Designing a nanobody against Halobiforma ThiS

The surface this nanobody covers on ThiS, a sulfur carrier protein from Halobiforma, is a short helix and the loops beside it. It is acidic, with threonines and small nonpolar residues lying among the carboxylates. All structures and effects described here come from computation, and none has been measured experimentally.

Target sequence: MQLECVFFGPFRDAVGEKTVHHEVEADRDADRVTVGTLLADLEATYPDLEGELLADDGTATAGDTVVTVDERNVTHLDGLETELDPSSVVRMIPSVYGG

Starting nanobody: QVQLQESGGGLVMTGGSLRLSCAVSGRTHAVYAMAWFRQAPGKEREFVSGMNWRVGPTYSADSVKDRFTISRDKTKNTVYLQMNSLKPEDTAVYYCAAAPYFSEDRYSNERHYHYWGQGTQVTVSS

Here is the predicted structure of the unmutated complex.
């Protein structure tokens, strides 16, 4: 599944681009691609993102990171369980002022 | 991509023991949760035991918690299921599963797991 991912601030620097169409390789179960799936795959793909998107135990987004799907904060959706489809636009927004 | 490969299944007598292994390969840094599920003929696939792969807590279904133990070897990227005091009711295909994040609410739900092995048959004879 290919997803439009938009990176802000330090995340943009870590990836090298503002917008990436990222391929998620969960090919046997593509209908279960979630925000959690995407964030883990991004951390595994970009070394400078490691530890920046997911909490250390993988139960939530990292504490100072905002993630939106189609301009809705995932905290108002199903969090990491929020399901994604190929039309989804996911934005990763760091807390640039420290919180 | 994450690939899972189970081994260790087979035929065992009631009261016996088996140790299942699941080798994890590919993008192993994308894995936060590991679990074992099983499916007996004609039944729904059910949760057996799982763990937070990164920080270590383990969880087991009540029906097996005193007999089955999940563990890991991070140096070999392998998760294990030690099965003791086996009963005919434990006869099933056992599946290893992995997820890219850990859900405290859904860790026992098969829909949480995005990567699955092919399964290994465990048969417990009377």
């Amino acid at each position: 599944m290919q997803l439009e991912c938009v990176f802000f601030g330090p995340f943009r620097d870590a990836v090298g681009e503002k917008t990436v169409h990222h391929e998620v390789e969960a090919d046997r179960d593509a209908d279960r691609v979630t925000v959690g799936t995407l964030l883990a795959d991004l951390e595994a793909t970009y070394p400078d993102l490691e530890g920046e998107l997911l909490a250390d135990d993988g139960t939530a987004t990292a504490g100072d990171t905002v993630v939106t799907v189609d301009e809705r904060n995932v905290t108002h959706l199903d969090g990491l369980e929020t399901e994604l489809d190929p039309s989804s636009v996911v934005r990763m927004i760091p807390s640039v002022y420290g919180g | 991509q994450v690939q899972l490969q189970e081994s260790g299944g087979g035929l065992v007598m009631t009261g016996g023991s088996l140790r299942l292994s699941c080798a994890v390969s590919g993008r192993t840094h994308a894995v936060y949760a590991m679990a074992w599920f099983r499916q007996a003929p004609g039944k729904e696939r059910e949760f057996v035991s799982g763990m937070n792969w990164r920080v270590g807590p383990t969880y087991s279904a009540d029906s097996v918690k005193d007999r089955f133990t999940i563990s890991r070897d991070k140096t070999k990227n392998t998760v294990y299921l030690q099965m003791n005091s086996l009963k005919p009711e434990d006869t099933a295909v056992y599946y290893c599963a992995a997820a890219p994040y850990f859900s405290e609410d859904r860790y026992s739900n098969e829909r949480h797991y995005h990567y699955w092995g092919q399964g290994t048959q465990v048969t417990v004879s009377s």

Numbering is sequential along each chain rather than by an antibody scheme. The binder's CDR1 lies along the target helix near Asp41 and Ala44, CDR2 meets target Asp57, and CDR3 spans target Thr37, Thr59 and Glu81. Each design introduces one or more mutations into the incumbent, the best binder so far, and is compared with it.

We begin with His114Phe in CDR3, where the histidine hydrogen-bonds to target Thr37. Affinity is expected to stay about the same. Phenylalanine rests against Thr37, so nonpolar contact may make up for the hydrogen bond.

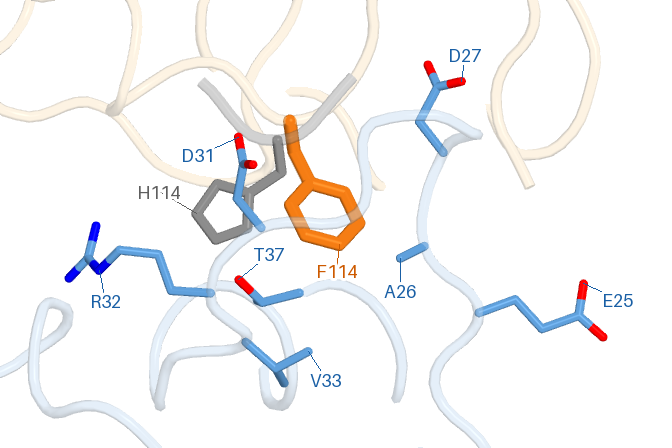
His114Phe near target Arg32 and Thr37, with the old side chain gray, the new one orange and target residues blue. Dashes in these pictures mark polar contacts in a single prediction; the text goes by what most predictions agree on, which may be fewer bonds.

Val55Ile alters a CDR2 residue that leans on target Asp57. No real change in affinity is expected. Isoleucine keeps that contact, and its extra carbon probably gains little beside a carboxylate.

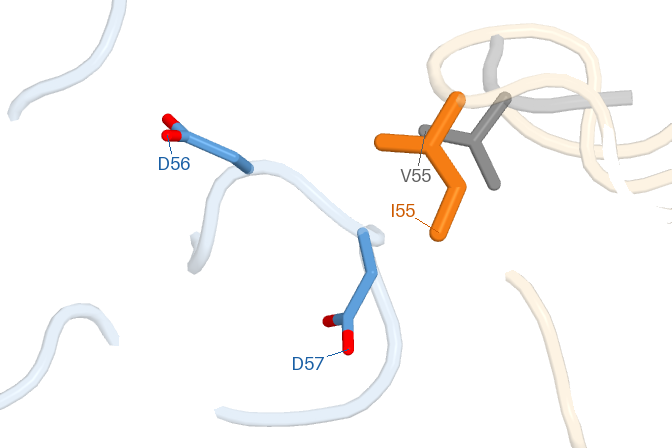
Val55Ile beside target Asp56 and Asp57.

Tyr101His replaces a CDR3 ring that hydrogen-bonds to target Thr34 and Glu81 and lies against Gly36, Leu80 and Glu81. This mutation is expected to reduce affinity. The model cannot place the binder reliably, perhaps because the shorter histidine cannot both fill the site and reach those polar partners.

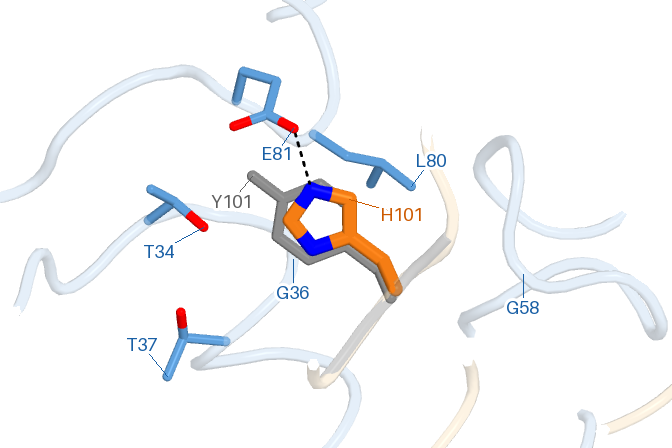
Tyr101His among target Thr34, Gly36, Leu80 and Glu81.

The next design combines Val55Asn, Ser103Asn and His114Lys. The original residues touch target Asp57, hydrogen-bond to Glu81 and hydrogen-bond to Thr37, respectively. Expected affinity hardly moves. Both asparagines preserve the old contacts, while the lysine bonds to the backbone of target Glu25, apparently an even exchange overall.

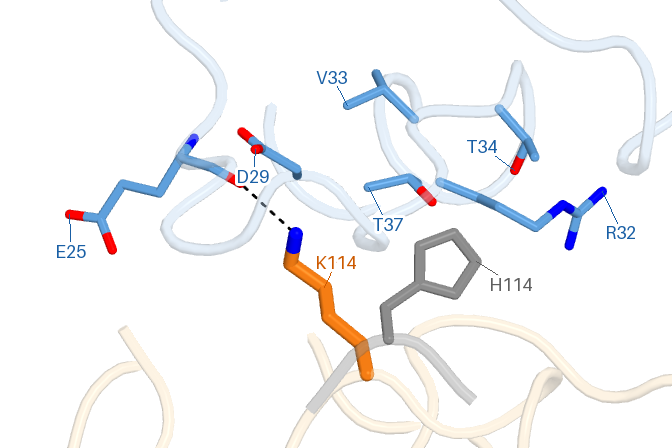
His114Lys near target Glu25, Arg32 and Thr37.

Now consider His29Ser, Ala30Tyr and Tyr113Gly together. His29 sits against target Ala44, Ala30 grazes Ala40 and Ala44, and Tyr113 has no consistent partner. A reduction in affinity is expected, and the binding arrangement becomes uncertain. Tyrosine may crowd the helix, or glycine may loosen CDR3, but we cannot separate the effects.

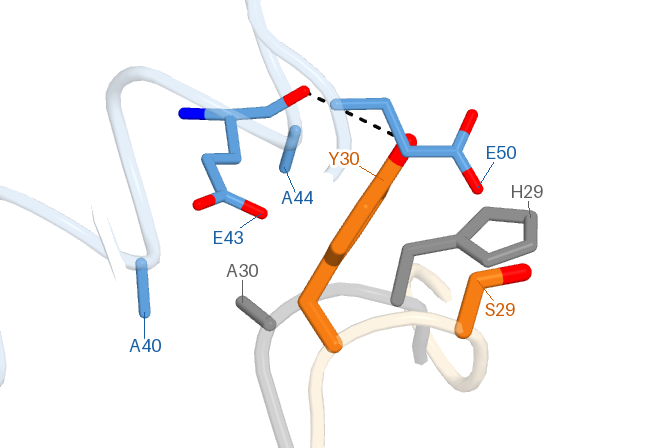
Ala30Tyr and His29Ser near target Ala40, Glu43 and Ala44.

Ser103Asn alone changes the serine that hydrogen-bonds to target Glu81. It is expected to leave affinity essentially unchanged. Asparagine makes the same bond, suggesting that either small polar residue serves here.

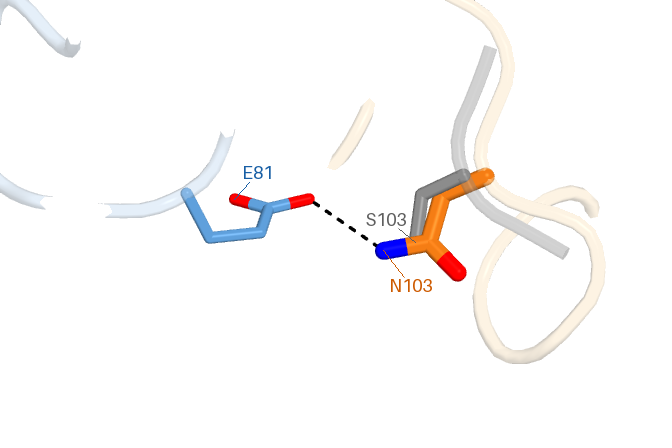
Ser103Asn beside target Glu81.

Pro100Arg, Glu104Pro and His114Ser all fall in CDR3. Pro100 rests on target Thr37, Glu104 rests on Thr59, and His114 hydrogen-bonds to Thr37. Together they are expected to be about neutral for affinity. Arginine still meets Thr37, while the new proline and serine only brush target Thr59 and Arg28. The contacts do not explain why these losses cost so little.

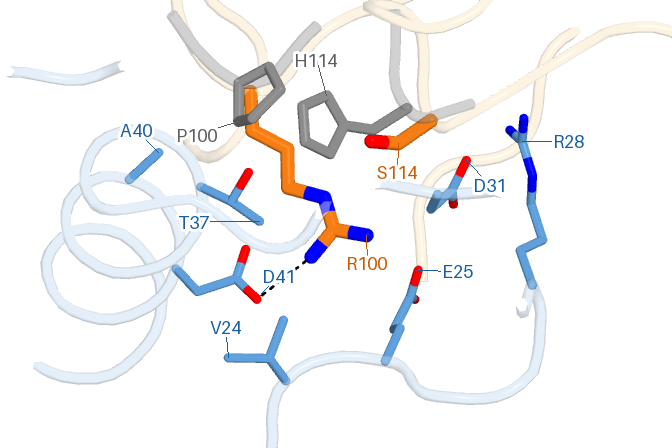
Pro100Arg and His114Ser near target Arg28, Thr37 and Asp41.

Another design carries Arg27Lys, Tyr32Phe and Tyr101Leu. Arg27 forms a salt bridge with target Asp41 and a hydrogen bond to Thr45. Tyr32 bonds to target Glu43 and touches Leu54, Asp57 and Gly58, while Tyr101 bridges target Thr34 and Glu81. The combination is expected to reduce affinity, and no dependable complex emerges. Losing Tyr101 is a plausible cause, given the histidine result, though the other mutations also remove hydrogen-bonding groups.

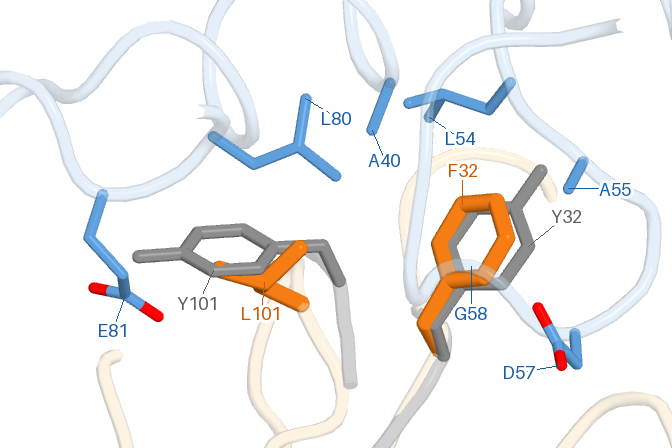
Tyr32Phe and Tyr101Leu near target Leu54, Gly58, Leu80 and Glu81.

Ala30Ile, Arg106Gly and Tyr113Trp come next. Ala30 lightly touches the target helix, Arg106 lies against target Glu81, and Tyr113 makes no lasting contact. Expected affinity falls, with the binder's position unresolved. Removing a positive charge near an acidic surface could be responsible, as could either bulkier residue.

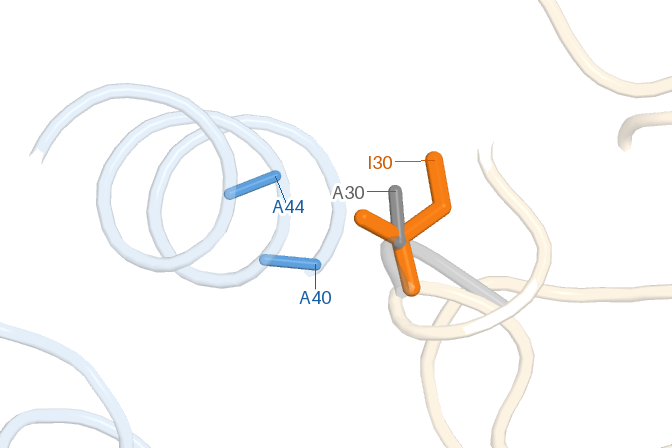
Ala30Ile facing target Ala40 and Ala44.

Ala30Pro changes only the CDR1 alanine that skims target Ala40 and Ala44. It is expected to enhance affinity greatly. The proline itself has no stable target contact. Elsewhere, binder Arg106 gains a salt bridge with target Asp78, Pro100 reaches target Ala40 and Ser103 settles against target Glu81, while binder Arg27 and Tyr32 lose target Thr45 and Leu54, respectively. Proline restricts the backbone, so it may shape CDR1 in a way that seats CDR3 better. This design becomes the incumbent.

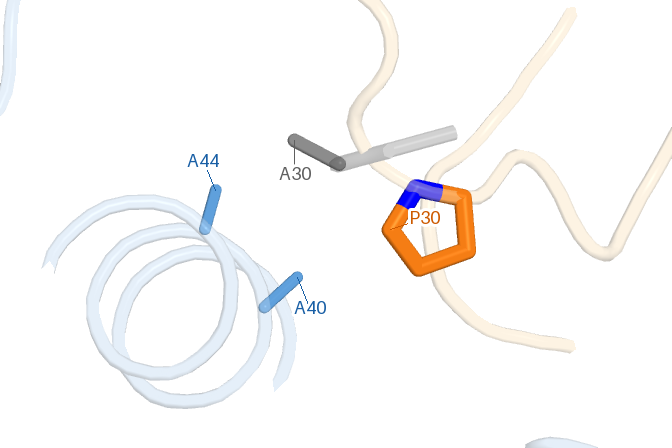
Ala30Pro facing target Ala40 and Ala44.

Arg106Leu replaces the arginine that now pairs with target Asp78 and touches Glu81, while lying near the like-charged Arg32. We expect reduced affinity from this design. Leucine keeps the Glu81 contact but cannot form the salt bridge, and binder Pro100 loses target Thr37. The attraction to Asp78 seems to outweigh any repulsion from Arg32.

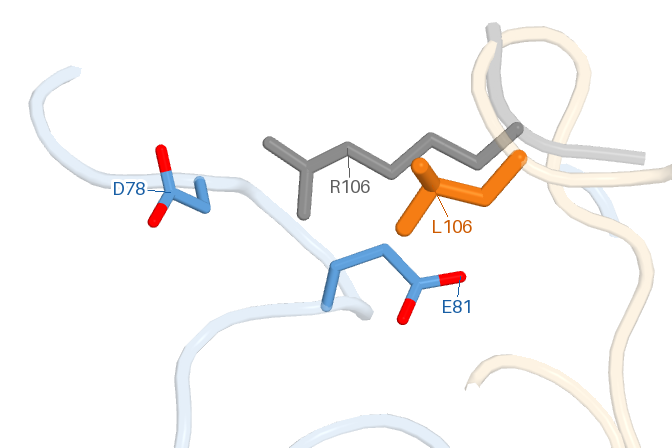
Arg106Leu near target Asp78 and Glu81.

In CDR2, Arg54Lys exchanges a residue in marginal contact with target Asp56. The mutation is expected to enhance affinity. Lysine keeps both the charge and the marginal contact, and no new interaction accounts for the gain. Lys54 joins Pro30 in the incumbent.

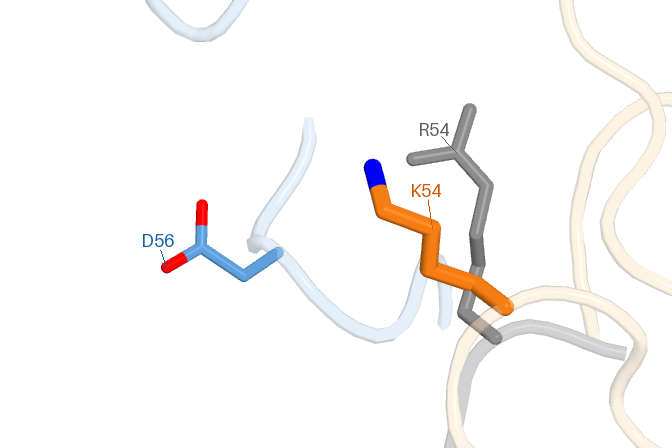
Arg54Lys beside target Asp56.

His114Phe returns on this background, where the histidine touches target Asp27, Arg32 and Thr37. Here it is expected to reduce affinity. Phenylalanine retains only Thr37. Binder Ser103 gains a hydrogen bond to target Glu81, but Glu104 leaves target Thr59 and Arg106 loses its salt bridge. The histidine has more partners than it had at the start, which may be why replacing it now carries a cost.

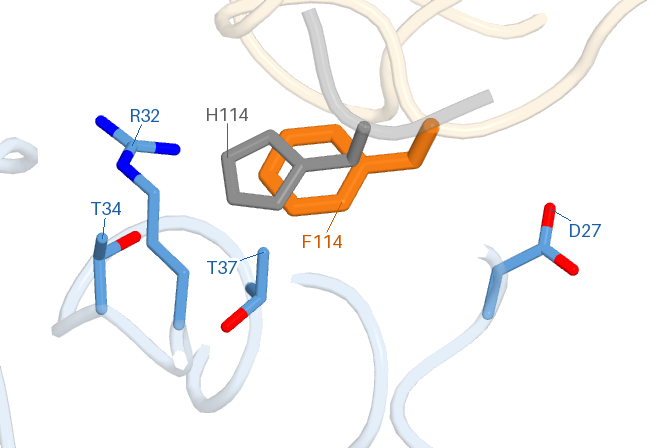
His114Phe near target Asp27, Arg32, Thr34 and Thr37.

The following design joins His114Phe to Tyr32Thr and Pro57Glu. His114 has the same target partners, Tyr32 lies on target Asp57 and Gly58, and binder Pro57 has no regular contact. Enhanced affinity is expected for the trio. Phe114 now meets target Arg32, Thr34 and Thr37, while Thr32 just grazes the tyrosine's former partners and Glu57 finds none. Since His114Phe alone is unfavorable on this background, one or both companions presumably help, perhaps by letting the ring seat differently. All three mutations enter the incumbent.

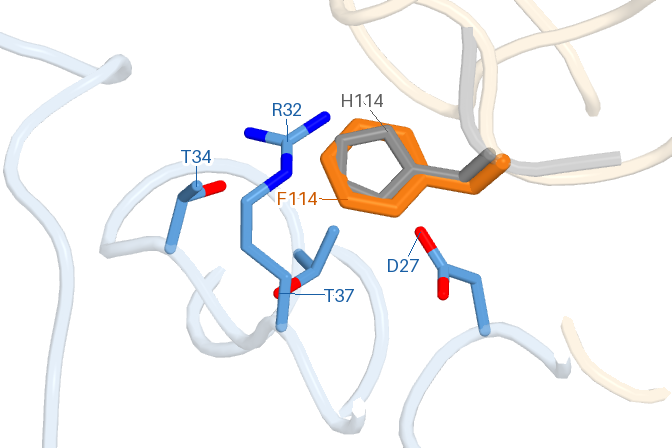
His114Phe, within the triple mutant, near target Arg32, Thr34 and Thr37.

Ser103Arg puts a long, positive side chain where serine rests against target Glu81. It is expected to reduce affinity sharply. Arginine touches Glu81 and bonds to the backbone of target Asp78, but binder Arg106 loses its salt bridge there and Glu104 loses target Thr59, despite some new CDR1 contacts. Unlike the smaller asparagine, arginine probably displaces its neighbors, so complementary charge is not enough.

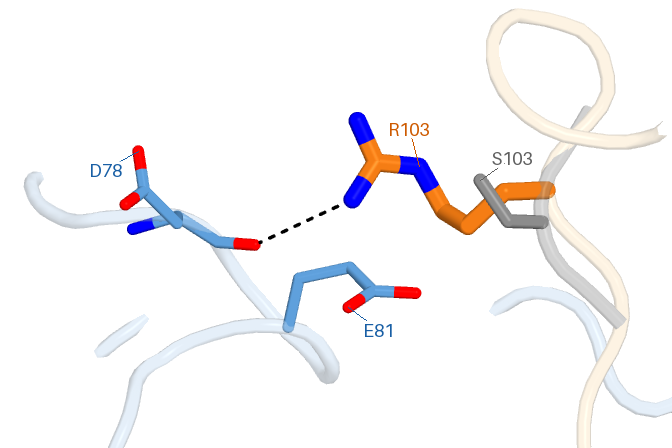
Ser103Arg near target Asp78 and Glu81.

Tyr101Arg changes the ring that still bonds to target Thr34 and Glu81 and covers Gly36 and Leu80. A large drop in affinity is expected, and the complex cannot be modelled with confidence. Arginine can donate hydrogen bonds, but its flexible chain is probably a poor substitute for a flat ring.

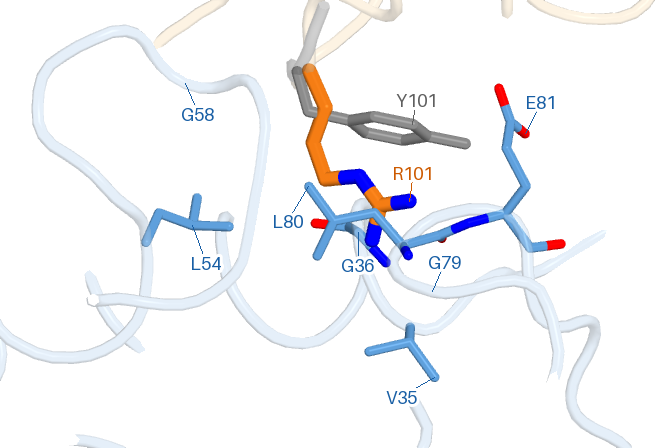
Tyr101Arg laid onto the earlier design's pose, near target Gly36, Leu80 and Glu81.

Tyr101Gly removes that side chain, with its links to target Thr34, Gly36, Leu80 and Glu81. This too is expected to reduce affinity severely, and it leaves no reliable pose. As with the other replacements, the likely explanation is that the site needs both the tyrosine's ring and its hydroxyl.

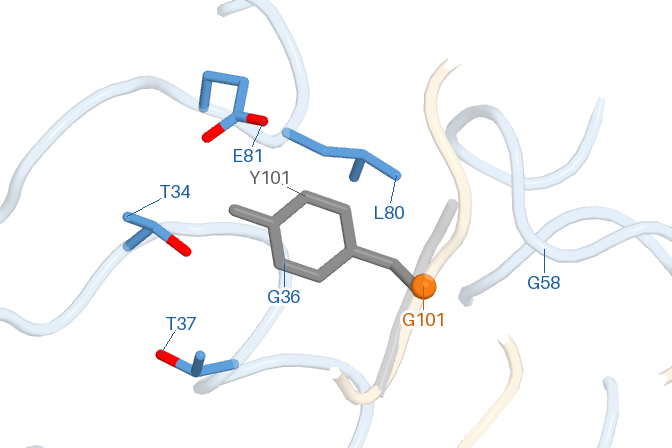
Tyr101Gly laid onto the earlier design's pose, near target Thr34, Gly36, Leu80 and Glu81.

Lys54Asn, Phe102Ile and Ser103Gly form the next design. Lys54 brushes target Asp56, Asp57 and Gly58. Phe102 lies on target Thr59 and makes a backbone-to-backbone hydrogen bond with Gly58, and Ser103 touches target Glu81. Expected affinity is greatly reduced, and the binder's placement is uncertain. A branched residue followed by glycine might disturb the CDR3 backbone, although the lost charge could also contribute.

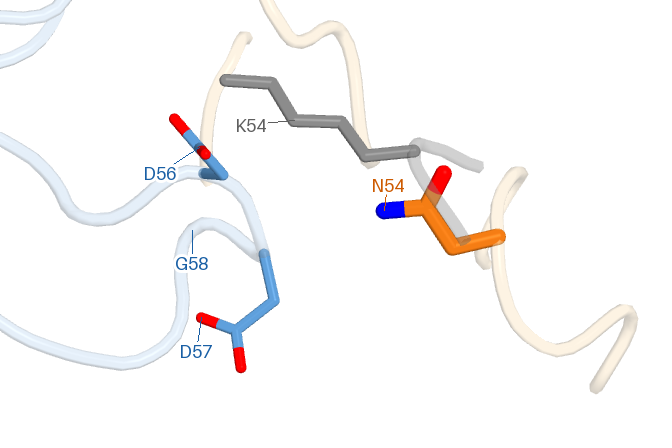
Lys54Asn near target Asp56, Asp57 and Gly58.

The best design therefore carries Ala30Pro, Tyr32Thr, Arg54Lys, Pro57Glu and His114Phe. Its interface is modelled with confidence, and its expected affinity is far above that of the starting nanobody.

Final nanobody: QVQLQESGGGLVMTGGSLRLSCAVSGRTHPVTAMAWFRQAPGKEREFVSGMNWKVGETYSADSVKDRFTISRDKTKNTVYLQMNSLKPEDTAVYYCAAAPYFSEDRYSNERHYFYWGQGTQVTVSS

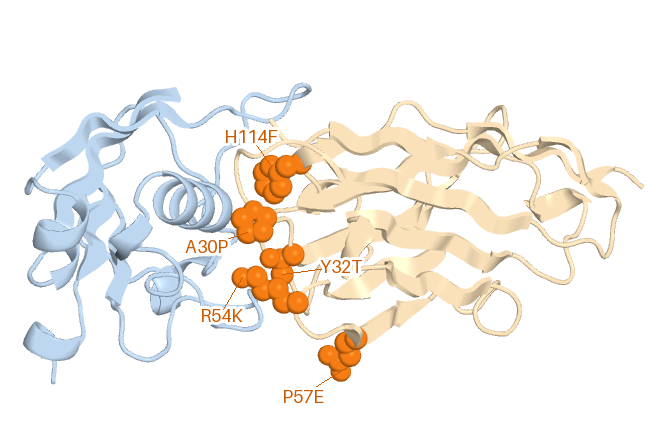
The final complex, with the target pale blue, the binder pale orange and side chains that differ from the start as orange spheres.

For this target, the predictions favor an interface carried by CDR3. They favor tyrosine at binder position 101, between target Thr34 and Glu81, a small polar residue at 103, and arginine at 106 to pair with target Asp78. The best design also keeps Phe102 against target Gly58 and Thr59, and has Arg111 paired with target Glu83 and His112 bonded to target Glu81, though none of these is tested singly. At the edges, proline is favored at binder position 30 and lysine over arginine at 54, while 55 tolerates modest changes. Phenylalanine at 114 is favored only in company with Thr32 and Glu57. The predictions argue against replacing Tyr101, putting arginine at 103 merely because the target is acidic, or making any mutation that breaks the salt bridge from Arg106 to target Asp78.